The surface this nanobody came to cover was a stretch of beta strands and a neighbouring helix, with hydrophobic side chains set among charged ones. It belonged to eL20, a protein of the archaeal large ribosomal subunit.

Target sequence: MSQVKRFRISGEIRKRGENLPFLKEFNAVKSDDAVENLYADLGSRHKARRFEIRVQKVEEVSMGGEQA

Starting nanobody: EVQLLESGGGEVQPGGSLRLSCAASGFISSFAMSSWYRQAPGKQREWVSTIIDDGTTFYAESVKGRFTISRDNAKNTLYLQMSSLRAEDTAVYYCAKVAKSEGYVEEDDYEYWGQGTLVTVKP

Computed backbone of the complex, before any changes:
Amino acid sequence: MSQVKRFRISGEIRKRGENLPFLKEFNAVKSDDAVENLYADLGSRHKARRFEIRVQKVEEVSMGGEQA
Amino acid sequence: EVQLLESGGGEVQPGGSLRLSCAASGFISSFAMSSWYRQAPGKQREWVSTIIDDGTTFYAESVKGRFTISRDNAKNTLYLQMSSLRAEDTAVYYCAKVAKSEGYVEEDDYEYWGQGTLVTVKP
């Protein structure tokens, strides 16, 4: 049942005075898990809080490459 | 190798319209993200709009509803249709592109930049 899928997430970080579009892919069992991974990644990289992150699209894509 | 050339800038009255073009040349014919930036005199360069390879678009709040980003993949050309122009839109507009998306794309992450095209909206 727990099949790993690949999700492509696009959107933007909105901070006062600045917007930053992003495009990122995550392997996850569910799209909600991929979105949580995105929040953690953006929080770490850009100190972005959830209310500053606008997720525009979450799309399941074909299982592709492998992480090293 | 890859060169971006903007065109379509000029003078326009408030409320007017312009369409900017950014032609890409070289051996790369597809880009993960393509964006427009602009820089008014004495100000920092600011993000305007982005289109990603699946056609999804993003806009800065200051231009949302007035500007439309699009592309023609056959011509390897990026467009910015600007309408309802205001004096605050006066700036040099730059296109910027990145061939692969490996994560976030900040201004410093764009691999290719054009030389800019000037848009002047008369007061």
């Amino acid at each position: 049942m727990s099949q790993v899928k690949r999700f492509r997430i696009s959107g933007e970080i909105r901070k006062r005075g600045e917007n930053l579009p992003f495009l990122k892919e995550f392997n996850a069992v569910k799209s909600d898990d991929a979105v949580e991974n995105l929040y953690a990644d953006l929080g770490s990289r850009h100190k972005a809080r959830r209310f500053e992150i606008r997720v525009q699209k979450v799309e399941e894509v074909s299982m592709g490459g492998e992480q090293a | 190798e890859v060169q971006l050339l903007e065109s379509g800038g000029g003078e326009v009255q408030p409320g007017g319209s312009l369409r900017l073009s950014c032609a890409a040349s070289g051996f790369i014919s597809s880009f993960a993200m393509s964006s427009w930036y602009r820089q008014a005199p004495g100000k920092q360069r600011e993000w305007v709009s982005t289109i990603i390879d699946d056609g999804t678009t993003f806009y800065a709040e200051s231009v949302k509803g007035r500007f439309t980003i699009s592309r023609d993949n056959a011509k390897n050309t990026l467009y910015l249709q600007m309408s309802s122009l205001r004096a605050e839109d006066t700036a040099v507009y730059y296109c910027a592109k990145v061939a692969k998306s490996e994560g976030y794309v900040e201004e410093d992450d764009y691999e290719y930049w054009g030389q800019g095209t000037l848009v002047t909206v008369k007061p």

Nothing was measured in a lab: every structure and outcome was computed. Each round changed the best binder so far, the parent. Numbering runs sequentially along each chain, not by an antibody scheme.

## Round 1: T50E/T57Q/V105I

These changes fell in the binder's CDR2 and CDR3 loops, whose contacts were unknown because the starting design could not be placed reliably. Predicted affinity was compromised. The variant could not be placed either, leaving no structural explanation.

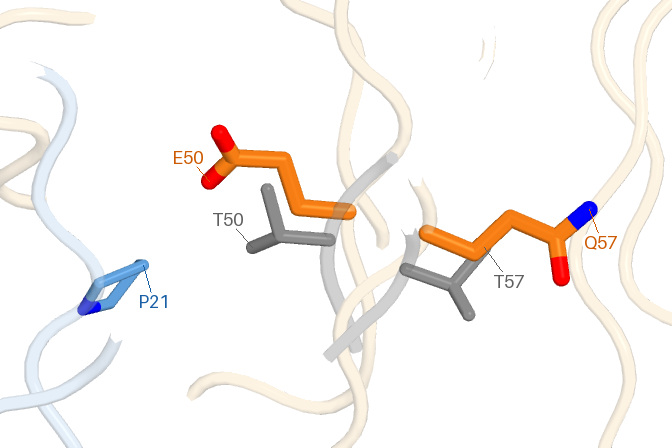
T50E/T57Q near target P21, with old side chains gray, new ones orange and target residues blue. Each close-up shows one of several predicted models, with close polar atoms joined by dashes; a bond that most other predictions lack is treated as absent in the text.

## Round 2: G103T/E106R

Both changes lay in CDR3 of the same unplaced parent. The computed verdict was an equivalent binder, so the parent stayed. A pose did emerge, with T103 hydrogen-bonding to target L23, backbone to backbone, and R106 lying against target L20 and H46.

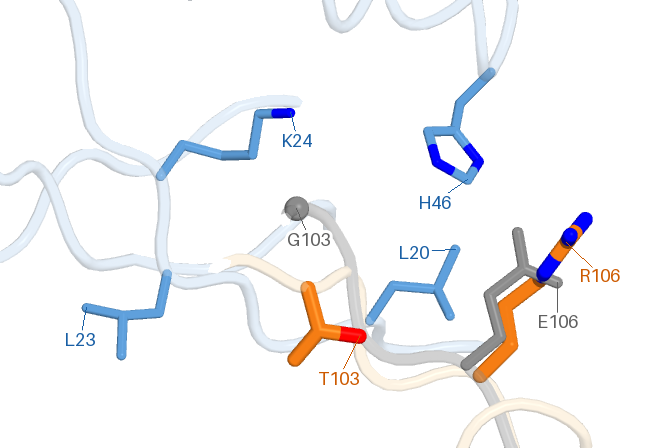
G103T/E106R with target L20, L23, K24 and H46.

## Round 3: T50V/Y104E

A threonine lost its hydroxyl and a tyrosine became an acid, neither having known contacts. With these changes, the target was expected to find a looser partner. No dependable pose showed why.

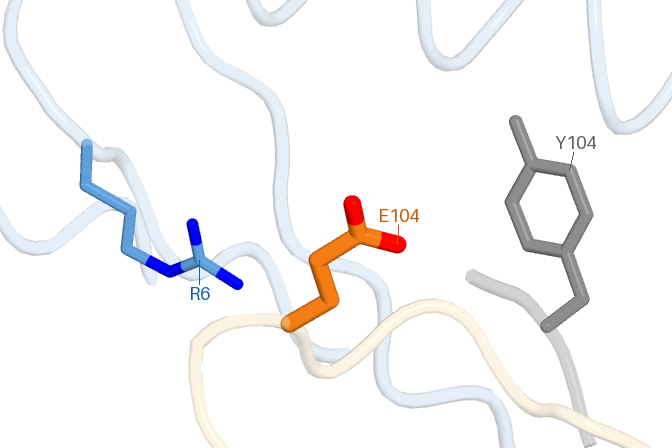
Y104E near target R6, with the parent laid onto the variant's pose.

## Round 4: T56I/S101T/V105A

CDR2 gained a hydrophobic side chain, while in CDR3 one residue grew and another shrank. Predicted affinity improved, making this the parent. The binder now had a defined position: I56 rested on target K57, T101 grazed target L23 and E25, and A105 met target P21 through packing and a backbone hydrogen bond. Any of the three could have helped.

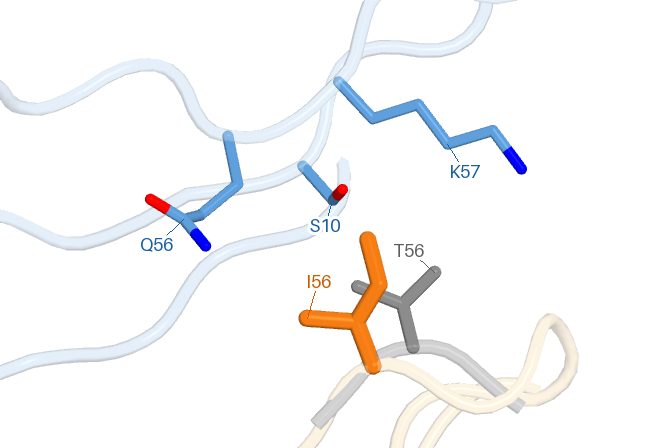
T56I with target S10, Q56 and K57.

## Round 5: Y104D/A105W

Y104 had nestled among target L20, F22, K24, L42, R45 and H46, hydrogen-bonding to D41, while A105 held target P21. The computed verdict was an impaired binder. The pose became uncertain, perhaps because aspartate could not fill the tyrosine's space or tryptophan crowded the strand.

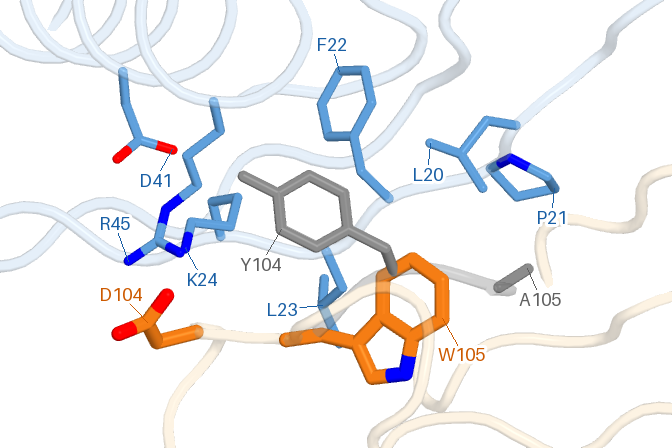
Y104D/A105W laid onto the parent's pose, with target L20 through K24, D41 and R45.

## Round 6: E102D/G103V/E106R

E102 had formed a salt bridge with target K24, G103 a backbone bond with target L23, and E106 contacts with target L20 and H46. The target was predicted to find an essentially unchanged partner, and the parent stayed. D102 kept the bridge, V103 the backbone bond and R106 the L20 contact, which may have sufficed.

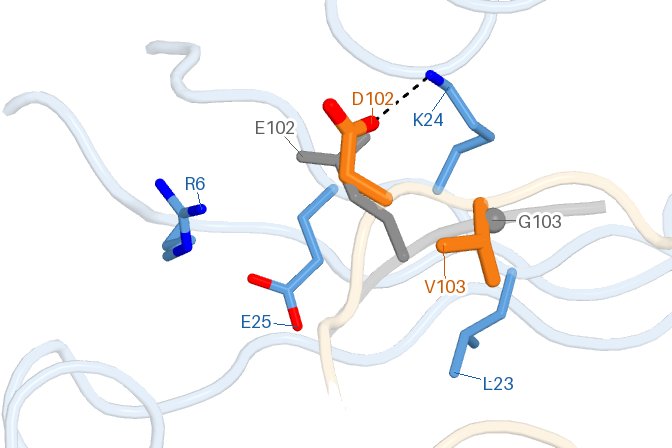
E102D/G103V with target R6, L23, K24 and E25.

## Round 7: S30Q/E106S

S30, in CDR1, had no lasting contact, while E106 touched target L20 and hydrogen-bonded to H46. Predicted affinity was about the same, and neither change was kept. Q30 stayed free and S106 only brushed target L20, suggesting the glutamate's hydrogen bond was dispensable.

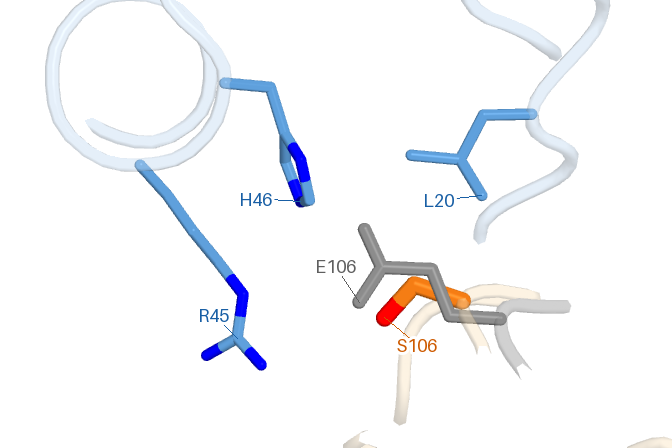
E106S with target L20, R45 and H46.

## Round 8: A32V/M33E/E106M

In CDR1, A32 had skimmed target L23 and M33 target P21, F22 and L23. E106 lay against target L20 and H46. The computed verdict was a severely impaired binder. No reliable pose remained, possibly because the new acid faced a hydrophobic patch.

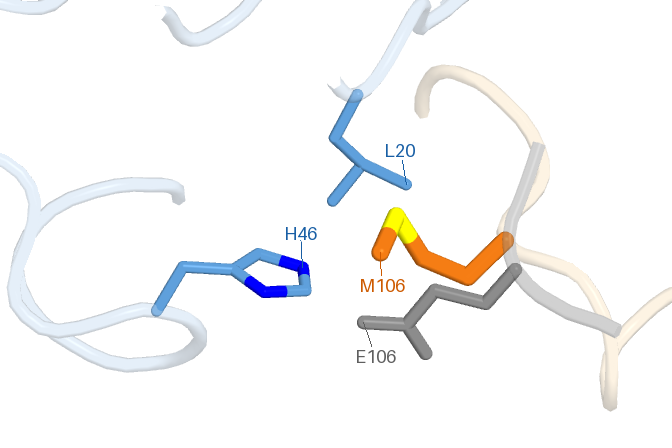
E106M laid onto the parent's pose, with target L20 and H46.

## Round 9: I28V/I56V

Two isoleucines were trimmed: I28, with no stable contact, and I56, on target K57. The target was expected to find much the same partner, so the parent stayed. V56 reached target Q56 and K57, apparently an adequate substitute, although binder D54 lost its salt bridge to K57.

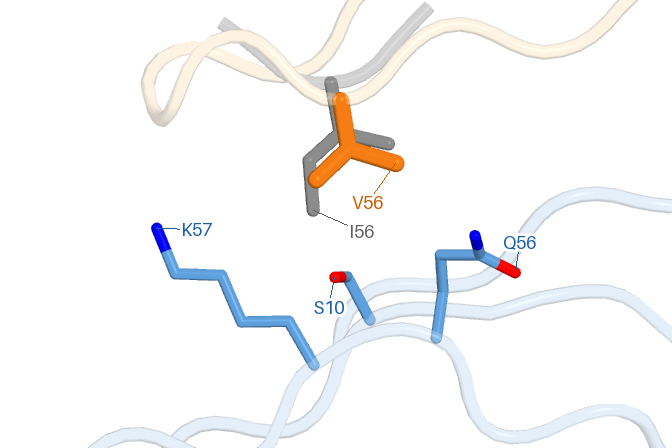
I56V with target S10, Q56 and K57.

## Round 10: D54S/G103T

D54 had paired with target K57 but sat near the like-charged E59, while G103 bonded to target L23's backbone. Predicted affinity improved, and both changes were carried forward. S54 made no lasting contact, T103 kept the backbone bond, and binder M33 and T101 gained contacts with target P21 and R8 respectively. Less repulsion or a stiffer CDR3 might explain the gain.

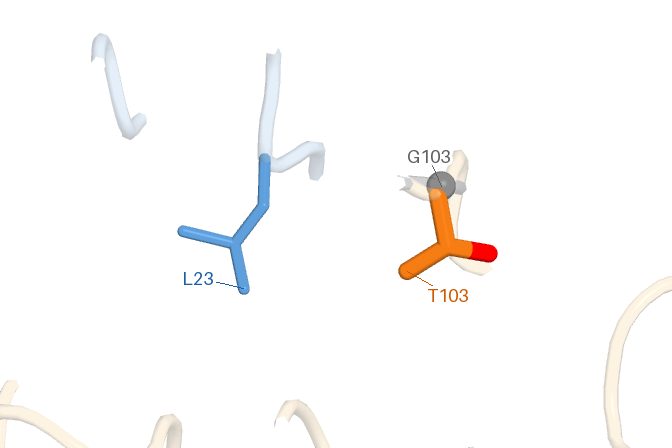
G103T with target L23.

## Round 11: F58N/T101G/E102N

F58, in CDR2, had covered target G11, E12, P21 and Q56. T101 bonded to target R8, and E102 bridged to target R6 and K24. The computed verdict was an impaired binder. N58 retained only target E12 and P21, G101 lost the R8 bond, and N102 lost the bridges. Reduced packing and lost charge pairing probably both contributed.

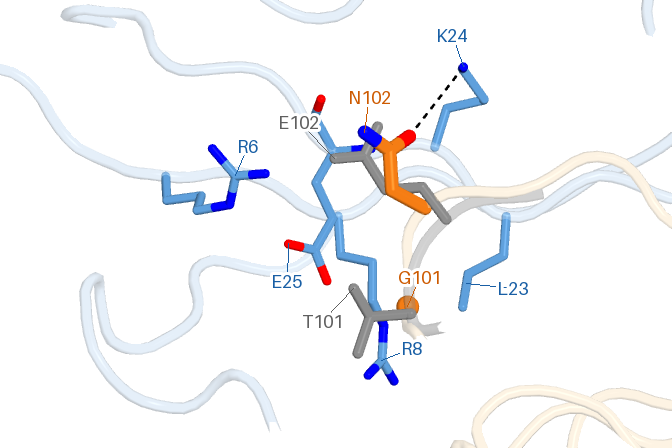
T101G/E102N with target R6, R8, L23, K24 and E25.

## Round 12: M33E/E102W/A105F

M33 had lain across target P21, F22 and L23, E102 paired with target R6 and K24, and A105 hugged target P21. The target was predicted to find a looser partner. With no trustworthy pose, misplaced charge and excess bulk were only plausible causes.

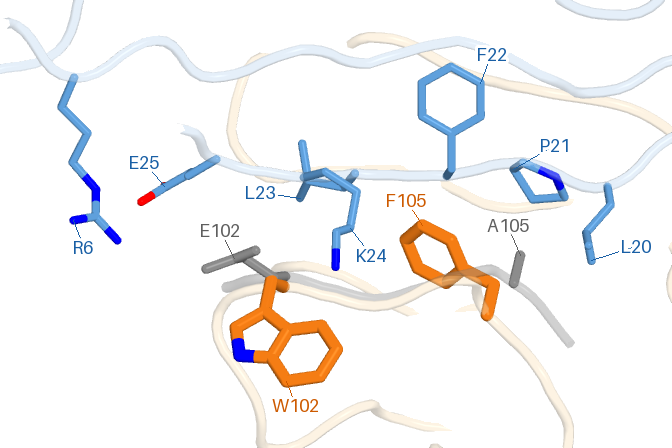
E102W/A105F with target R6 and L20 through E25.

## Round 13: F58M/E102D

The ring over target G11 and P21 became a flexible chain, and the acid bridging target R6 and K24 was shortened. Predicted affinity was compromised. M58 touched only target G11, and D102 bridged only to target K24, suggesting that ring shape, reach or both mattered.

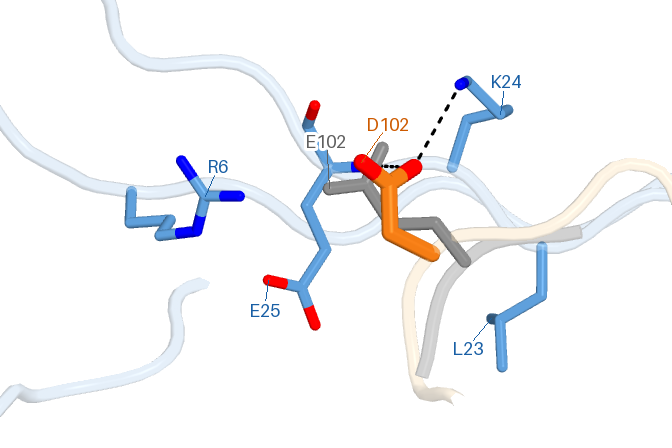
E102D with target R6, L23, K24 and E25.

## Round 14: F58H/E102D/T103L

The same two positions changed along with T103, the backbone partner of target L23. The computed verdict was an impaired binder. H58 hydrogen-bonded to target E12 and Q56, and L103 kept the backbone bond, but D102 again missed target R6, a possible cause.

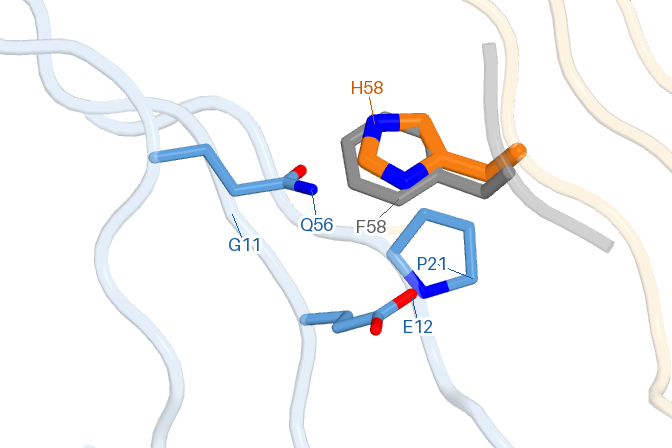
F58H with target G11, E12, P21 and Q56.

## Round 15: D53I/I56Q

In CDR2, D53 had formed a salt bridge with target R8, and I56 leaned on target K57. The target was expected to find a comparable partner, and the parent stayed. I53 packed against target R8 while Q56 hydrogen-bonded to target S10 and Q56, seemingly an even trade.

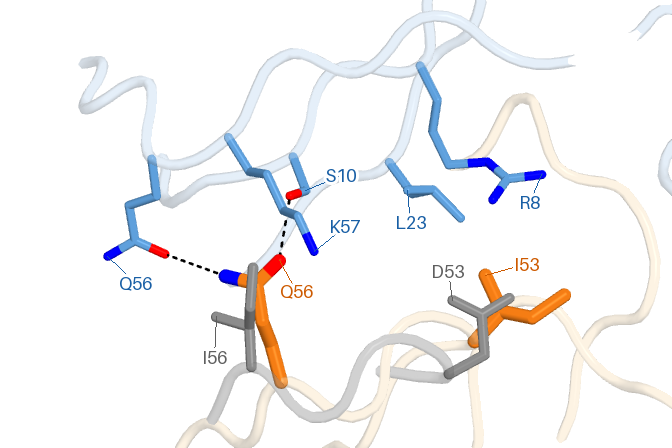
D53I/I56Q with target R8, S10, L23, Q56 and K57.

## Round 16: K100R/E106R/D109M

Of these CDR3 residues, only E106 had consistently touched the target, at L20 and H46. Predicted affinity improved greatly, giving a new parent. R100 and M109 made no lasting contact and R106 only light ones, but binder Y104 gained packing on target L20 and a hydrogen bond to H46. The loop may have settled differently, though the contacts hardly explained so large a gain.

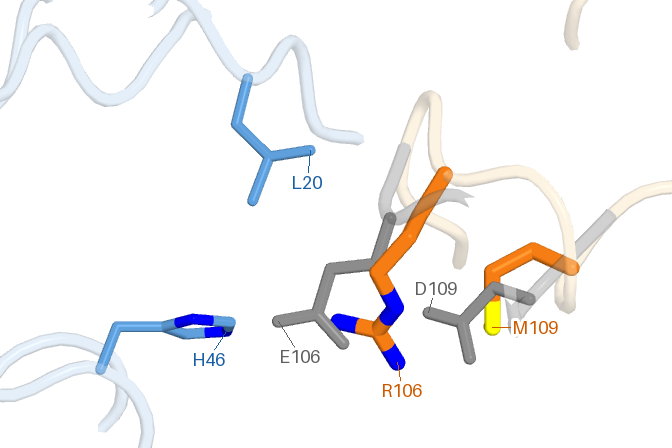
E106R/D109M with target L20 and H46.

## Round 17: I56T/T101N/E102Y

I56 had rested on target Q56 and K57, T101 hydrogen-bonded to target E25, and E102 paired with target R6. The computed verdict was a severely impaired binder. It could not be placed reliably. Losing the acid was one likely cause, though the changes could not be separated.

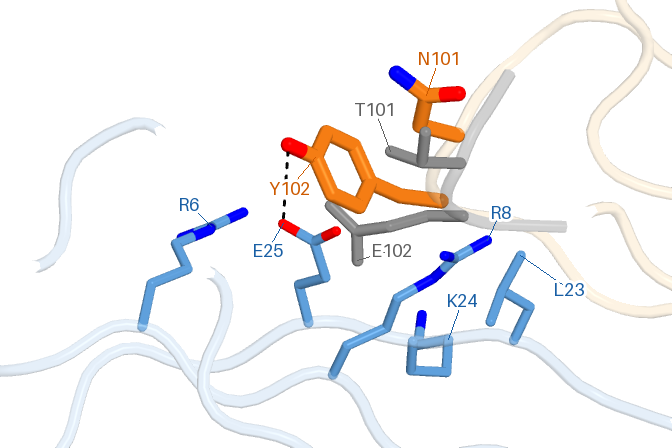
T101N/E102Y with target R6, R8, L23, K24 and E25.

## Round 18: E102D/T103V

E102 had reached target R6 while lying along K24 and E25, and T103 bonded to target L23. The target was predicted to find a looser partner. Both new residues bonded to that leucine's backbone, but D102 made no salt bridge, probably for lack of reach.

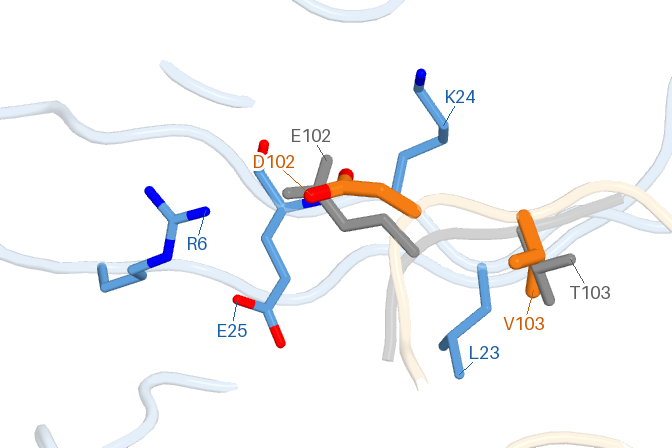
E102D/T103V with target R6, L23, K24 and E25.

## What the predictions favored

The best design came from round 16 and carried D54S/T56I/K100R/S101T/G103T/V105A/E106R/D109M. It was predicted to bind far better than the start, with moderate confidence in its interface.

Final sequence: EVQLLESGGGEVQPGGSLRLSCAASGFISSFAMSSWYRQAPGKQREWVSTIIDSGITFYAESVKGRFTISRDNAKNTLYLQMSSLRAEDTAVYYCAKVARTETYAREDMYEYWGQGTLVTVKP

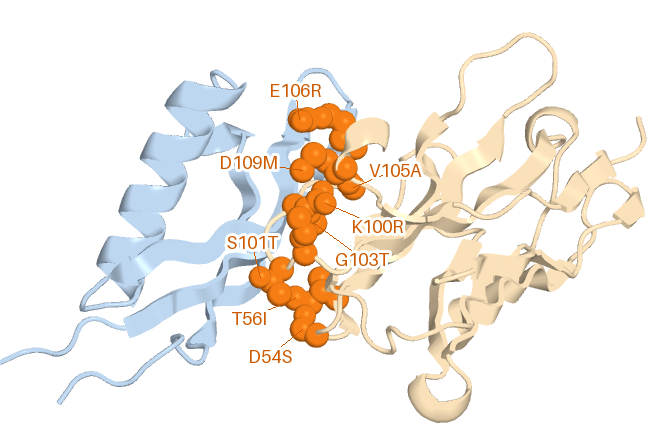
The final complex, with the target pale blue, the binder pale orange and side chains that differ from the start as orange spheres.

The predictions favored a CDR3 running along the target's strand, with binder positions 103 and 105 bonding to the backbone of target L23 and P21. Several side chains preserved the bond at 103, while small alanine suited 105. Between them, binder Y104 lay against target L20, F22, L42 and H46. At binder 102, glutamate reached target R6. Aspartate appeared tolerable only before that bridge had formed.

Around this core, the favored binder had aromatic F58 and framework W47 on target P21, and hydrophobic M33 and I52 on target L23. Binder positions 53, 56 and 106 accepted varied chemistry.

The predictions disfavored acids at binder 33 or 104, large aromatics at 105, replacing F58 and removing the charge at 102. Every change came with others, so each of these preferences remained an inference.